# Side-chain choices in a minibinder against a gene transfer agent family protein

The target, a bacterial gene transfer agent family protein: MRDARIELDWADGTYSFRLAWSQLAELQEKCDAGPYVVLDRLRTHQWRVEDISSVIRIGLIGGGLEPAKALILTRRYVEDRPPLESVAYAVGILTAGLMGAPDEPLGEGEAPSPSETASTISPTENSGLAPSTEPEPQ

The starting design, a 93-residue minibinder: SSKLKEFVEFLQELIEIYEKQEEKMSDEEQKEAAKKYEKQFEQLGDFFGEEAKEGGDDEEDIRRIRVRRRVEEVDGRLRISFEIVFEDEEDDD

Here is the predicted structure of the unmutated complex.
């Protein structure tokens, strides 16, 4: 199943993270922002520290870790350390949650197949009628 | 203190996690889950008690915080929830 789960070497071992629909809703509540906004904040260095810790904590619990352990690990390996050490993990976890498993998101087909509509754009060019106004003569 | 505040925040968050999972449980499943979560509340207390020793002196305050089960009837169904209470003179257990 590829529903947003990712395994990462993190902290003191290897952990499974999962941000499916319910986890994303919880993240949205905790960060007071939609999950894509949170991802954008993380990627553009506009994050709040809670964005980082919430992605990791909620992801751990969604991945099946005992909640008390998730809280303790997040305290020890995220909150007690410089925030920049954890940002990349948060980005990876949230990206997987929003796109599906990283190595197969495209296998979902729906993204590329629908982008076939985008290829009709090229036909735009294929229409040949293409912007004769700017007849490449330019 | 900041350790005490963090402990309470973690307890609150753990309670919220339980409540989301519990909504779909039968009465018997709720009772079993409540036992598992009570053990986790104790794990958090142990963790924060140890951290208080290192950072200062809040261990006794942390031990005064209890998570109490609440059992209510909502629309004819049993609902088990948890409440954080600050108590003096709790028992040895």
């Amino acid at each position: 199943m590829r529903d947003a789960r990712i395994e990462l070497d993190w902290a003191d071992g290897t952990y499974s993270f999962r941000l499916a629909w319910s986890q994303l809703a919880e993240l949205q509540e905790k960060c007071d922002a939609g999950p894509y906004v949170v991802l954008d904040r993380l990627r553009t260095h506009q994050w709040r520290v809670e964005d980082i810790s919430s992605v990791i904590r909620i992801g751990l619990i969604g991945g099946g870790l005992e909640p008390a352990k998730a809280l303790i690990l997040t305290r020890r390996y995220v909150e007690d350390r410089p925030p920049l050490e954890s940002v990349a993990y948060a980005v990876g976890i949230l990206t997987a949650g929003l796109m599906g498993a990283p190595d197969e998101p495209l296998g979902e087909g729906e993204a590329p197949s629908p982008s076939e509509t985008a290829s009709t754009i090229s036909p735009t060019e294929n229409s040949g009628l293409a912007p004769s106004t700017e007849p490449e003569p330019q | 203190s900041s350790k005490l505040k963090e402990f309470v925040e973690f307890l609150q968050e753990l309670i919220e996690i339980y409540e989301k999972q519990e909504e779909k449980m039968s009465d018997e499943e709720q009772k079993e889950a409540a036992k598992k979560y009570e053990k986790q509340f104790e794990q958090l207390g142990d963790f924060f008690g140890e951290e208080a020793k290192e950072g200062g002196d809040d261990e006794e305050d942390i031990r005064r915080i209890r998570v109490r089960r609440r059992v209510e009837e909502v629309d004819g169904r049993l609902r088990i929830s948890f409440e954080i209470v600050f108590e003096d003179e709790e028992d040895d257990d």

The site on the target was mostly helical. Ile61, Pro67, Ala68, Leu71 and Ile72 formed a nonpolar patch, bordered by charged residues including Glu26, Glu29, Lys30, Arg57 and Arg75. The binder faced it with its first two helices.

All structures and effects described here were computed, and none was confirmed by experiment. Each mutant was made from, and compared with, the best design so far, called the incumbent.

## 1. Glutamate in place of Lys3, proline in place of Lys20

The variant with these first-helix mutations probably bound far less strongly, according to the prediction. Lys3 had sat near the target's like-charged Arg75, while Lys20 had grazed its Glu26 and Glu29. The mutant could not be placed reliably. Proline may have disrupted the helix, but the two effects were not separated.

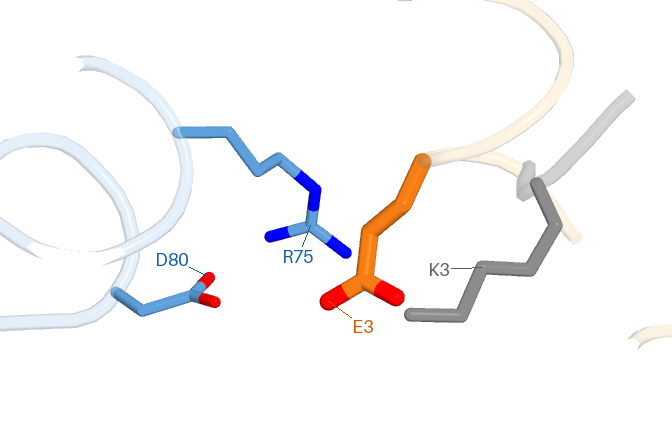
Glutamate (orange) in place of Lys3 (gray), overlaid on the earlier pose, with target Arg75 and Asp80 in blue. These views use one predicted model apiece and draw its polar contacts as dashes; the description keeps to bonds found in a majority of the models.

## 2. Valine in place of Glu6

Our model suggested that valine in place of Glu6 greatly hindered recognition of the target. Glu6, in the first helix, had formed a salt bridge with target Arg75, and no dependable arrangement emerged without it. Valine lacks the charge and suits helices less well; either could have mattered.

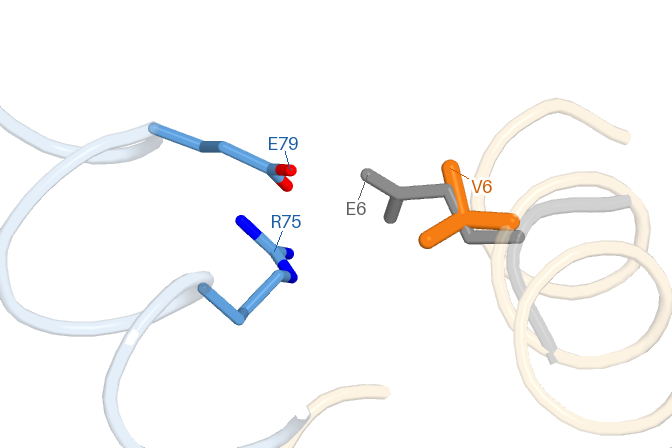
Valine in place of Glu6, overlaid on the earlier pose beside target Arg75 and Glu79.

## 3. Glutamate in place of Ile17, isoleucine in place of Glu51

This mutant changed both helices; predicted target binding diminished sharply. Ile17 had rested against target Ile61 and Pro67, and Glu51 had paired with target Arg75. No trustworthy complex was found. Putting charge on a nonpolar patch and removing a salt bridge were both plausible causes.

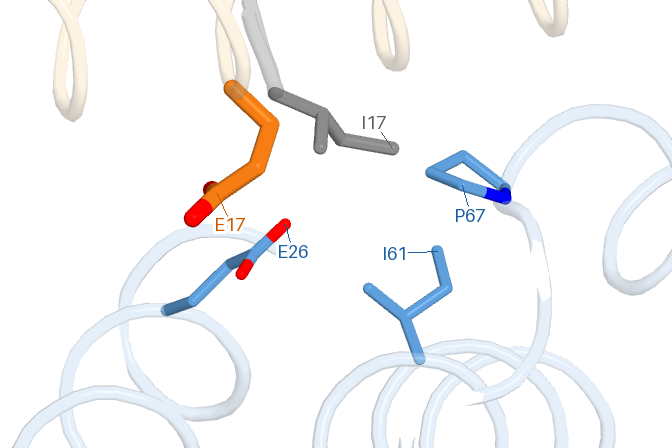
Glutamate in place of Ile17, overlaid on the earlier pose with target Glu26, Ile61 and Pro67.

## 4. Arginine in place of Lys20, valine in place of Leu44

The predicted consequence of this pair was greatly strengthened binding. Where Lys20 had only brushed target Glu26 and Glu29, arginine formed salt bridges with both and lay against Glu26. Its long reach and broad guanidinium group suit neighbouring carboxylates.

In the second helix, Leu44 had leaned on target Ala68 and Ile72, whereas the smaller valine scarcely reached Ala68. The new salt bridges offered the more obvious explanation, but neither mutation was tried alone. Both were carried into the new incumbent.

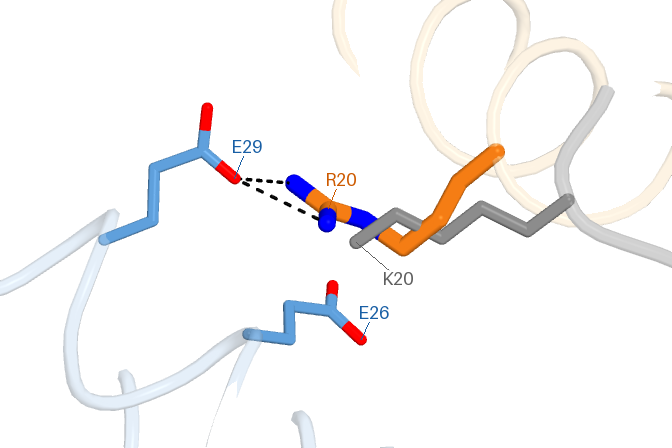
Arginine in place of Lys20, with target Glu26 and Glu29.

## 5. Leucine in place of Lys3

With leucine in place of Lys3, the binder's modelled hold loosened greatly. The binder adopted a different pose, in which Leu3 met target Met99. Removing a positive charge near target Arg75 might have seemed helpful, and the local contacts did not explain why the whole arrangement changed.

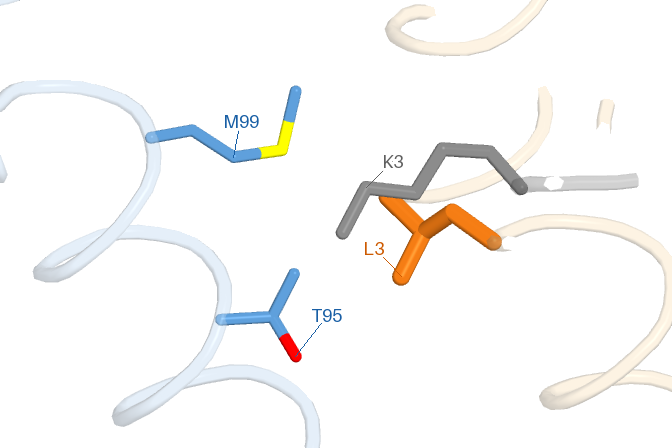
Leucine in place of Lys3, with the old binder overlaid on the new pose near target Thr95 and Met99.

## 6. Methionine in place of Phe10

If tested, methionine in place of Phe10 was expected to come out ahead of the incumbent. Like the ring it replaced, this first-helix side chain lay against target Leu71, Ile72 and Arg75. Elsewhere, binder Ile17 gained contact with target Ile61, and binder Phe48 with target Arg75. Binder Glu13 lost a salt bridge to target Lys30, and binder Phe47 lost contact with target Arg76.

Flexible methionine may have let the helices settle more comfortably on the same patch. This mutant became the incumbent.

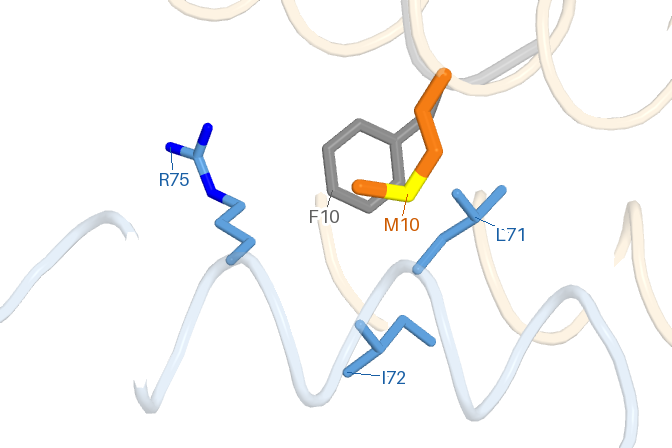
Methionine in place of Phe10, with target Leu71, Ile72 and Arg75.

## 7. Methionine in place of Gln40

The variant with methionine in place of Gln40 was predicted to bind far less strongly. From the second helix, Gln40 had touched target Glu66 and Ala68 and hydrogen-bonded to the Ala68 backbone. Methionine lacks a comparable polar tip, which may explain why no convincing complex formed.

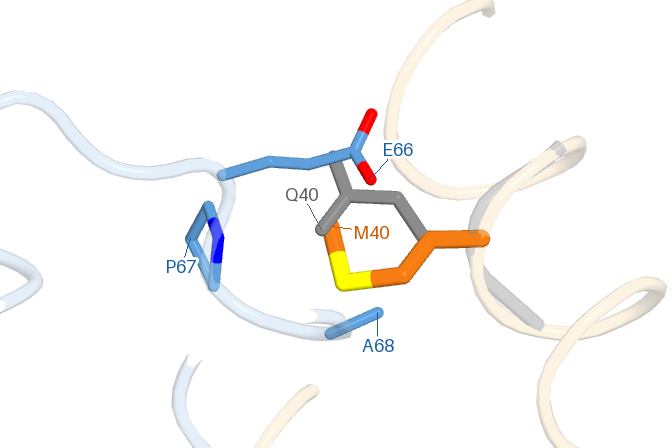
Methionine in place of Gln40, overlaid on the earlier pose with target Glu66, Pro67 and Ala68.

## 8. Asparagine in place of Leu14

Our model suggested that asparagine in place of Leu14 severely hindered recognition. Leu14, in the first helix, had covered target Pro67, Ala68 and Leu71; the mutant's placement was uncertain. A short polar amide was probably a poor match for this surface, since burying it sacrifices hydrogen bonds to water.

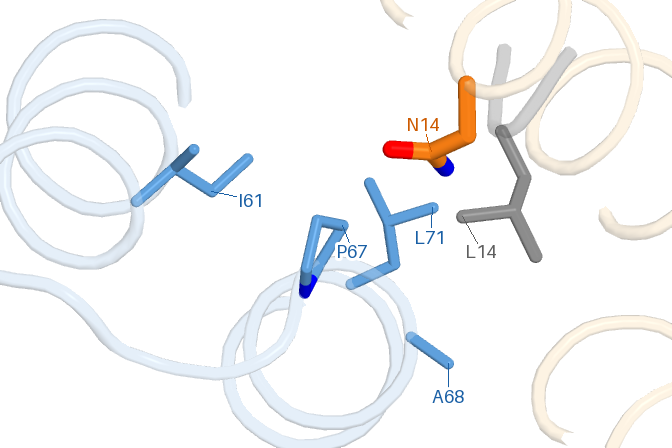
Asparagine in place of Leu14, overlaid on the earlier pose with target Ile61, Pro67, Ala68 and Leu71.

## 9. Arginine in place of Phe47, glycine in place of Glu51

This mutant altered the second helix twice; computed target binding fell steeply. Phe47 had lain against target Ile72 and Arg75. Arginine kept the Ile72 contact but brought positive charge near target Arg76, while glycine gave up the salt bridge to Arg75. Among other shifts, binder Phe48 lost its contact with Arg75 and binder Glu6 gained packing there. Repulsion, lost charge pairing and glycine's weak helix preference could all have contributed.

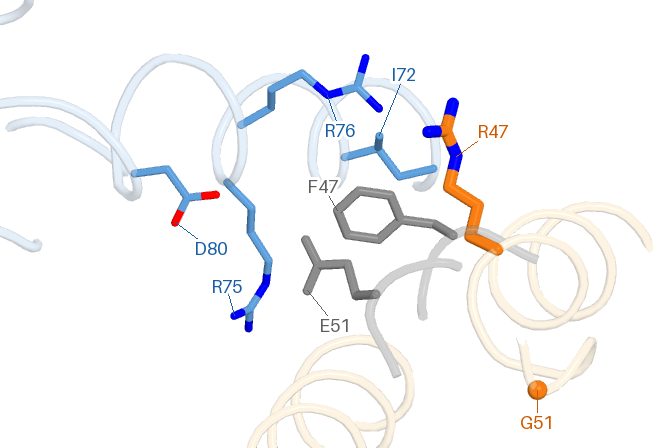
Arginine in place of Phe47 and glycine in place of Glu51, with target Ile72, Arg75, Arg76 and Asp80.

## 10. Glutamate in place of Gln40

The predicted consequence of glutamate in place of Gln40 was roughly preserved binding. Similar in shape to glutamine, it retained the packing and the hydrogen bond to the target's Ala68 backbone, and binder Val44 gained contact with Ala68. These features apparently made its charge tolerable near target Glu66. The incumbent kept glutamine.

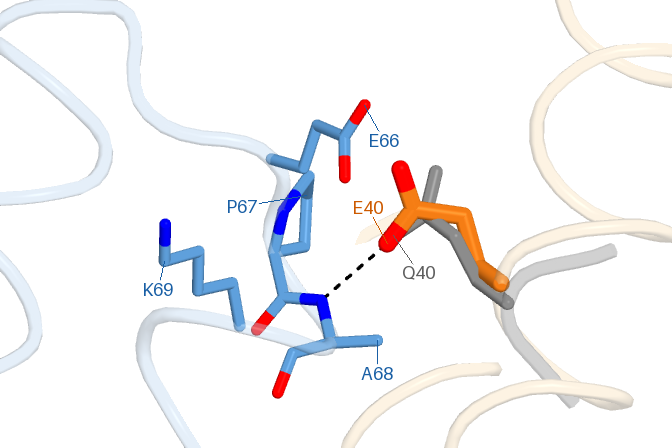
Glutamate in place of Gln40, with target Glu66, Pro67, Ala68 and Lys69.

## 11. Tyrosine in place of Gln40

With tyrosine in place of Gln40, the binder's predicted hold stayed about level. The pose changed, however: tyrosine lay against target Leu8, Ala88 and Tyr89 and hydrogen-bonded to the backbone of Ala88 and Gly92. The tie therefore gave no evidence that tyrosine fitted the original site, and the mutation was not kept.

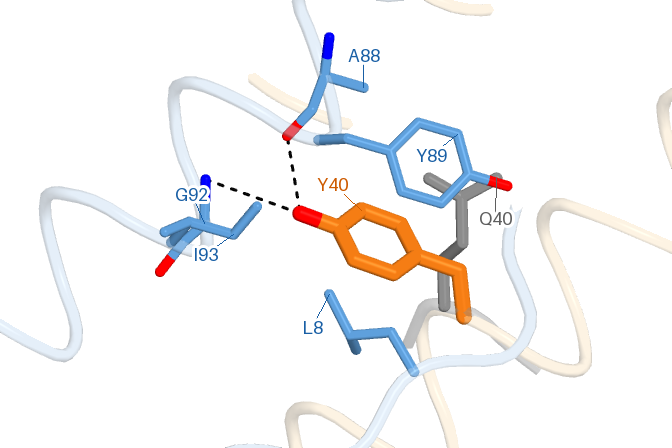
Tyrosine in place of Gln40, with the old binder overlaid on the new pose near target Leu8, Ala88, Tyr89 and Gly92.

## 12. Tyrosine in place of Phe47

Tyrosine in place of Phe47 was expected, if tested, to finish ahead of the incumbent. The ring still rested on target Ile72 and Arg75, and the residue now also hydrogen-bonded to Arg75. The gain probably came from adding a hydroxyl without sacrificing aromatic packing. This mutant became the incumbent.

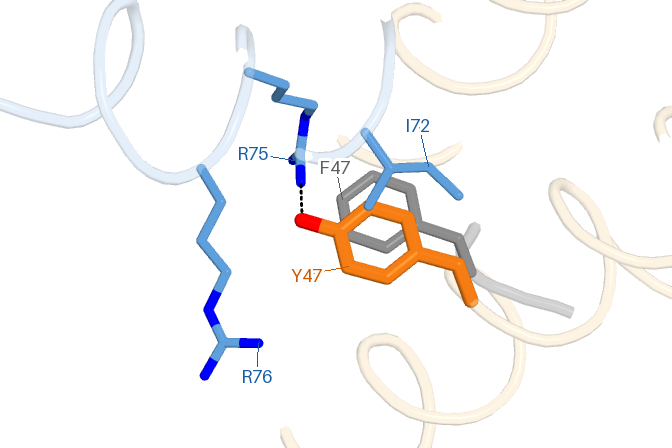
Tyrosine in place of Phe47, with target Ile72, Arg75 and Arg76.

## 13. Lysine in place of Arg20, arginine in place of Phe48

By the prediction, this variant probably bound much less strongly. Arg20 had bridged target Glu26 and Glu29, and Phe48, in the second helix, had pressed against target Arg75. The mutant had no reliable placement. Lysine may have paired less well, or the new arginine may have repelled Arg75; the double mutation left this unresolved.

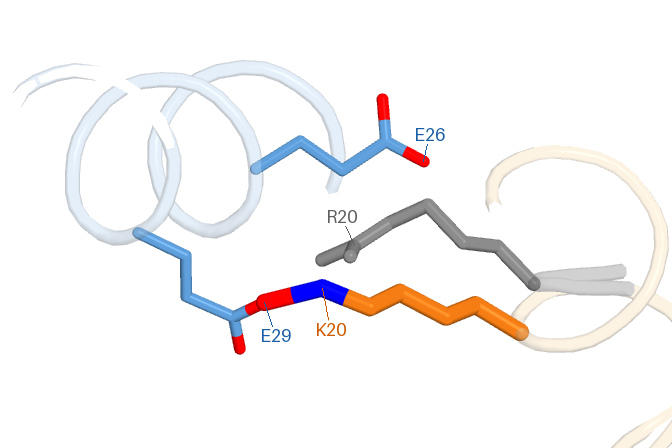
Lysine in place of Arg20, with target Glu26 and Glu29.

## 14. Arginine in place of Ser81

Our model suggested that arginine in place of Ser81 hardly affected recognition. This position lay on the binder's second strand, where neither side chain made lasting contact with the target, so the added size and charge presumably had little to act on. Serine stayed.

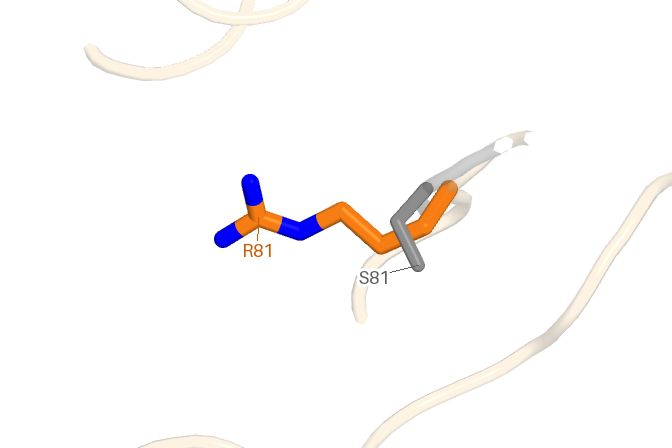
Arginine in place of Ser81, with no target residue close enough to draw.

## 15. Asparagine in place of Ser2

This mutant carried asparagine in place of Ser2; predicted target binding was essentially preserved. Neither residue engaged the target steadily from the start of the first helix. Binder Tyr47 gained contact with target Arg76 without evident benefit, and the incumbent stood.

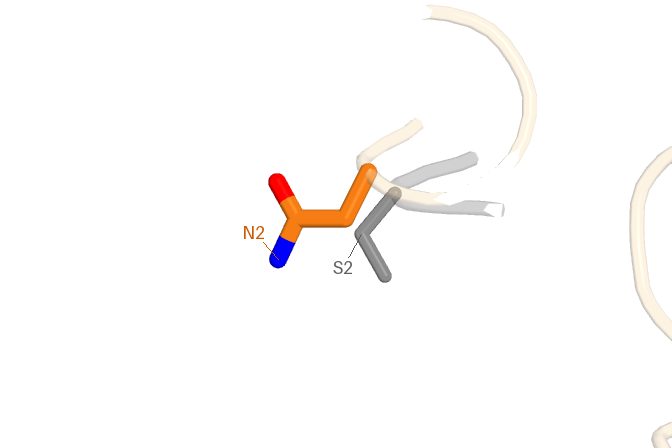
Asparagine in place of Ser2, with no target residue within drawing distance.

## 16. Phenylalanine in place of Val44

The computed consequence of phenylalanine in place of Val44 was greatly weakened binding. Valine had only skimmed target Ala68 and Ile72, yet the larger residue yielded no credible complex. Since leucine had fitted in the starting design, the rigid ring may have exceeded the available space. A light contact need not signal a cavity worth filling.

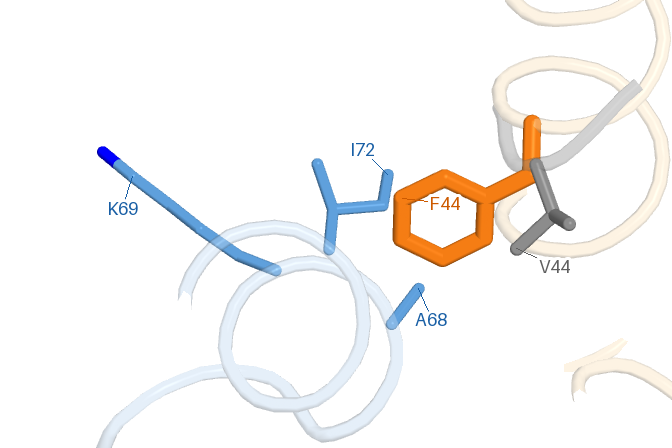
Phenylalanine in place of Val44, overlaid on the earlier pose with target Ala68, Lys69 and Ile72.

## 17. Tyrosine in place of Glu51

With tyrosine in place of Glu51, the binder's modelled hold loosened. The salt bridge to target Arg75 gave way to a glancing contact with target Asp80, and binder Tyr47 lost its hydrogen bond to Arg75. Glutamate may thus have both attracted that arginine and positioned it for a neighbour.

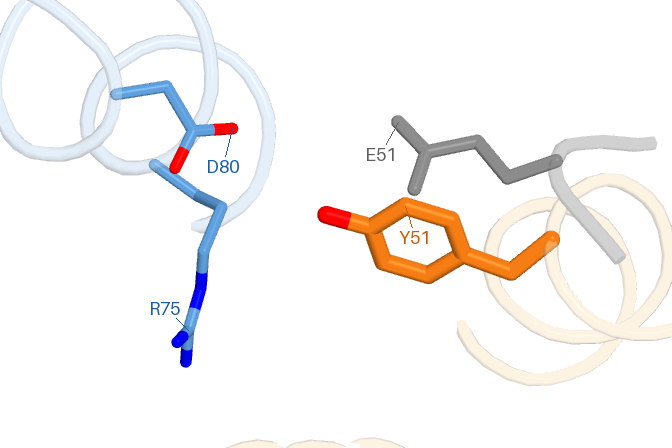
Tyrosine in place of Glu51, with target Arg75 and Asp80.

## 18. Aspartate in place of Phe48

If tested, aspartate in place of Phe48 was expected to fall far behind the incumbent. The ring had lain against target Arg75, and its replacement left the complex poorly defined. Although an acid can pair with arginine, this position seemed to need a broad nonpolar surface more than an opposite charge.

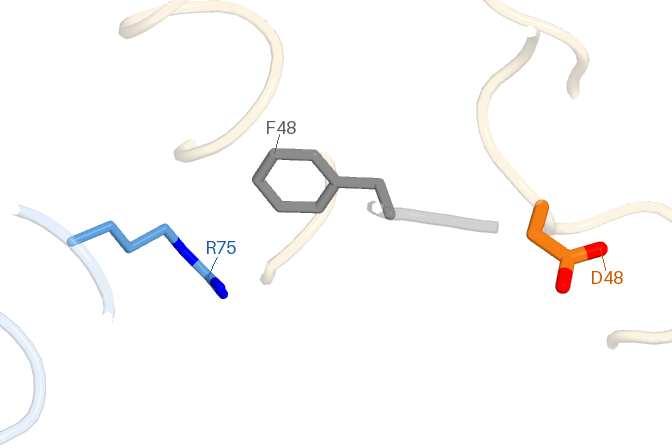
Aspartate in place of Phe48, overlaid on the earlier pose with target Arg75.

## 19. Leucine in place of Phe48

The variant with leucine in place of Phe48 was predicted to bind less strongly. Leucine made no persistent target contact. Target Arg75 gained packing from binder Glu6 but lost its hydrogen bond with binder Tyr47 and its salt bridge with binder Glu51, and binder Ile17 parted from target Leu71. Nonpolar character alone appeared insufficient; the ring may have held Arg75 where its partners could reach it.

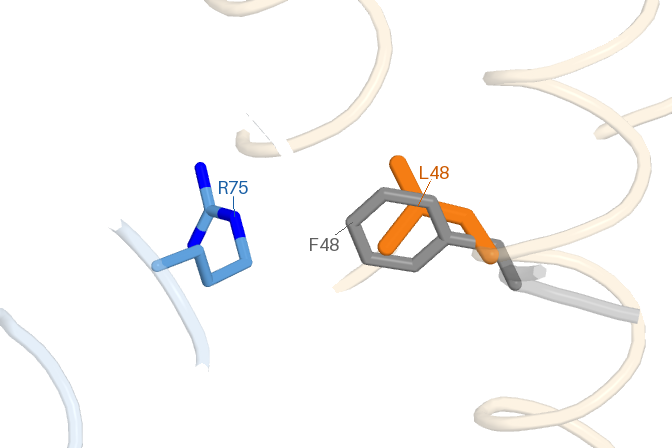
Leucine in place of Phe48, with target Arg75.

## The final design and what the target favored

The best design was mutant 12, predicted to bind far better than the start, with a confidently modelled interface. It carried methionine in place of Phe10, arginine in place of Lys20, valine in place of Leu44 and tyrosine in place of Phe47.

Its sequence: SSKLKEFVEMLQELIEIYERQEEKMSDEEQKEAAKKYEKQFEQVGDYFGEEAKEGGDDEEDIRRIRVRRRVEEVDGRLRISFEIVFEDEEDDD

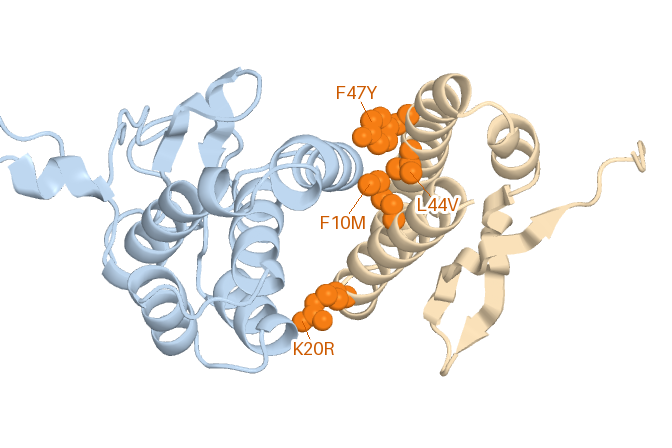
The final complex, with the target pale blue, the binder pale orange and the side chains that differ from the start as orange spheres.

The predictions favored nonpolar binder side chains over the target's central patch: flexible Met10, together with Leu14 and Ile17. Beside them, binder Gln40 reached the target's Ala68 backbone, a role glutamate also filled. Around target Arg75, they favored acids at binder positions 6 and 51, a hydrogen-bonding aromatic at 47 and phenylalanine at 48.

Binder Arg20, facing target Glu26 and Glu29, was favored together with the small Val44, although their contributions were never separated. Binder Glu13, Glu16 and Tyr37 met target Arg57, Lys30 and Pro67 respectively, but were never varied.

The predictions argued against a polar residue at binder position 14, methionine at 40, a bulky ring at 44, and stripping acids or rings from around target Arg75. They also favored keeping binder Lys3 over leucine, despite its apparently awkward charge.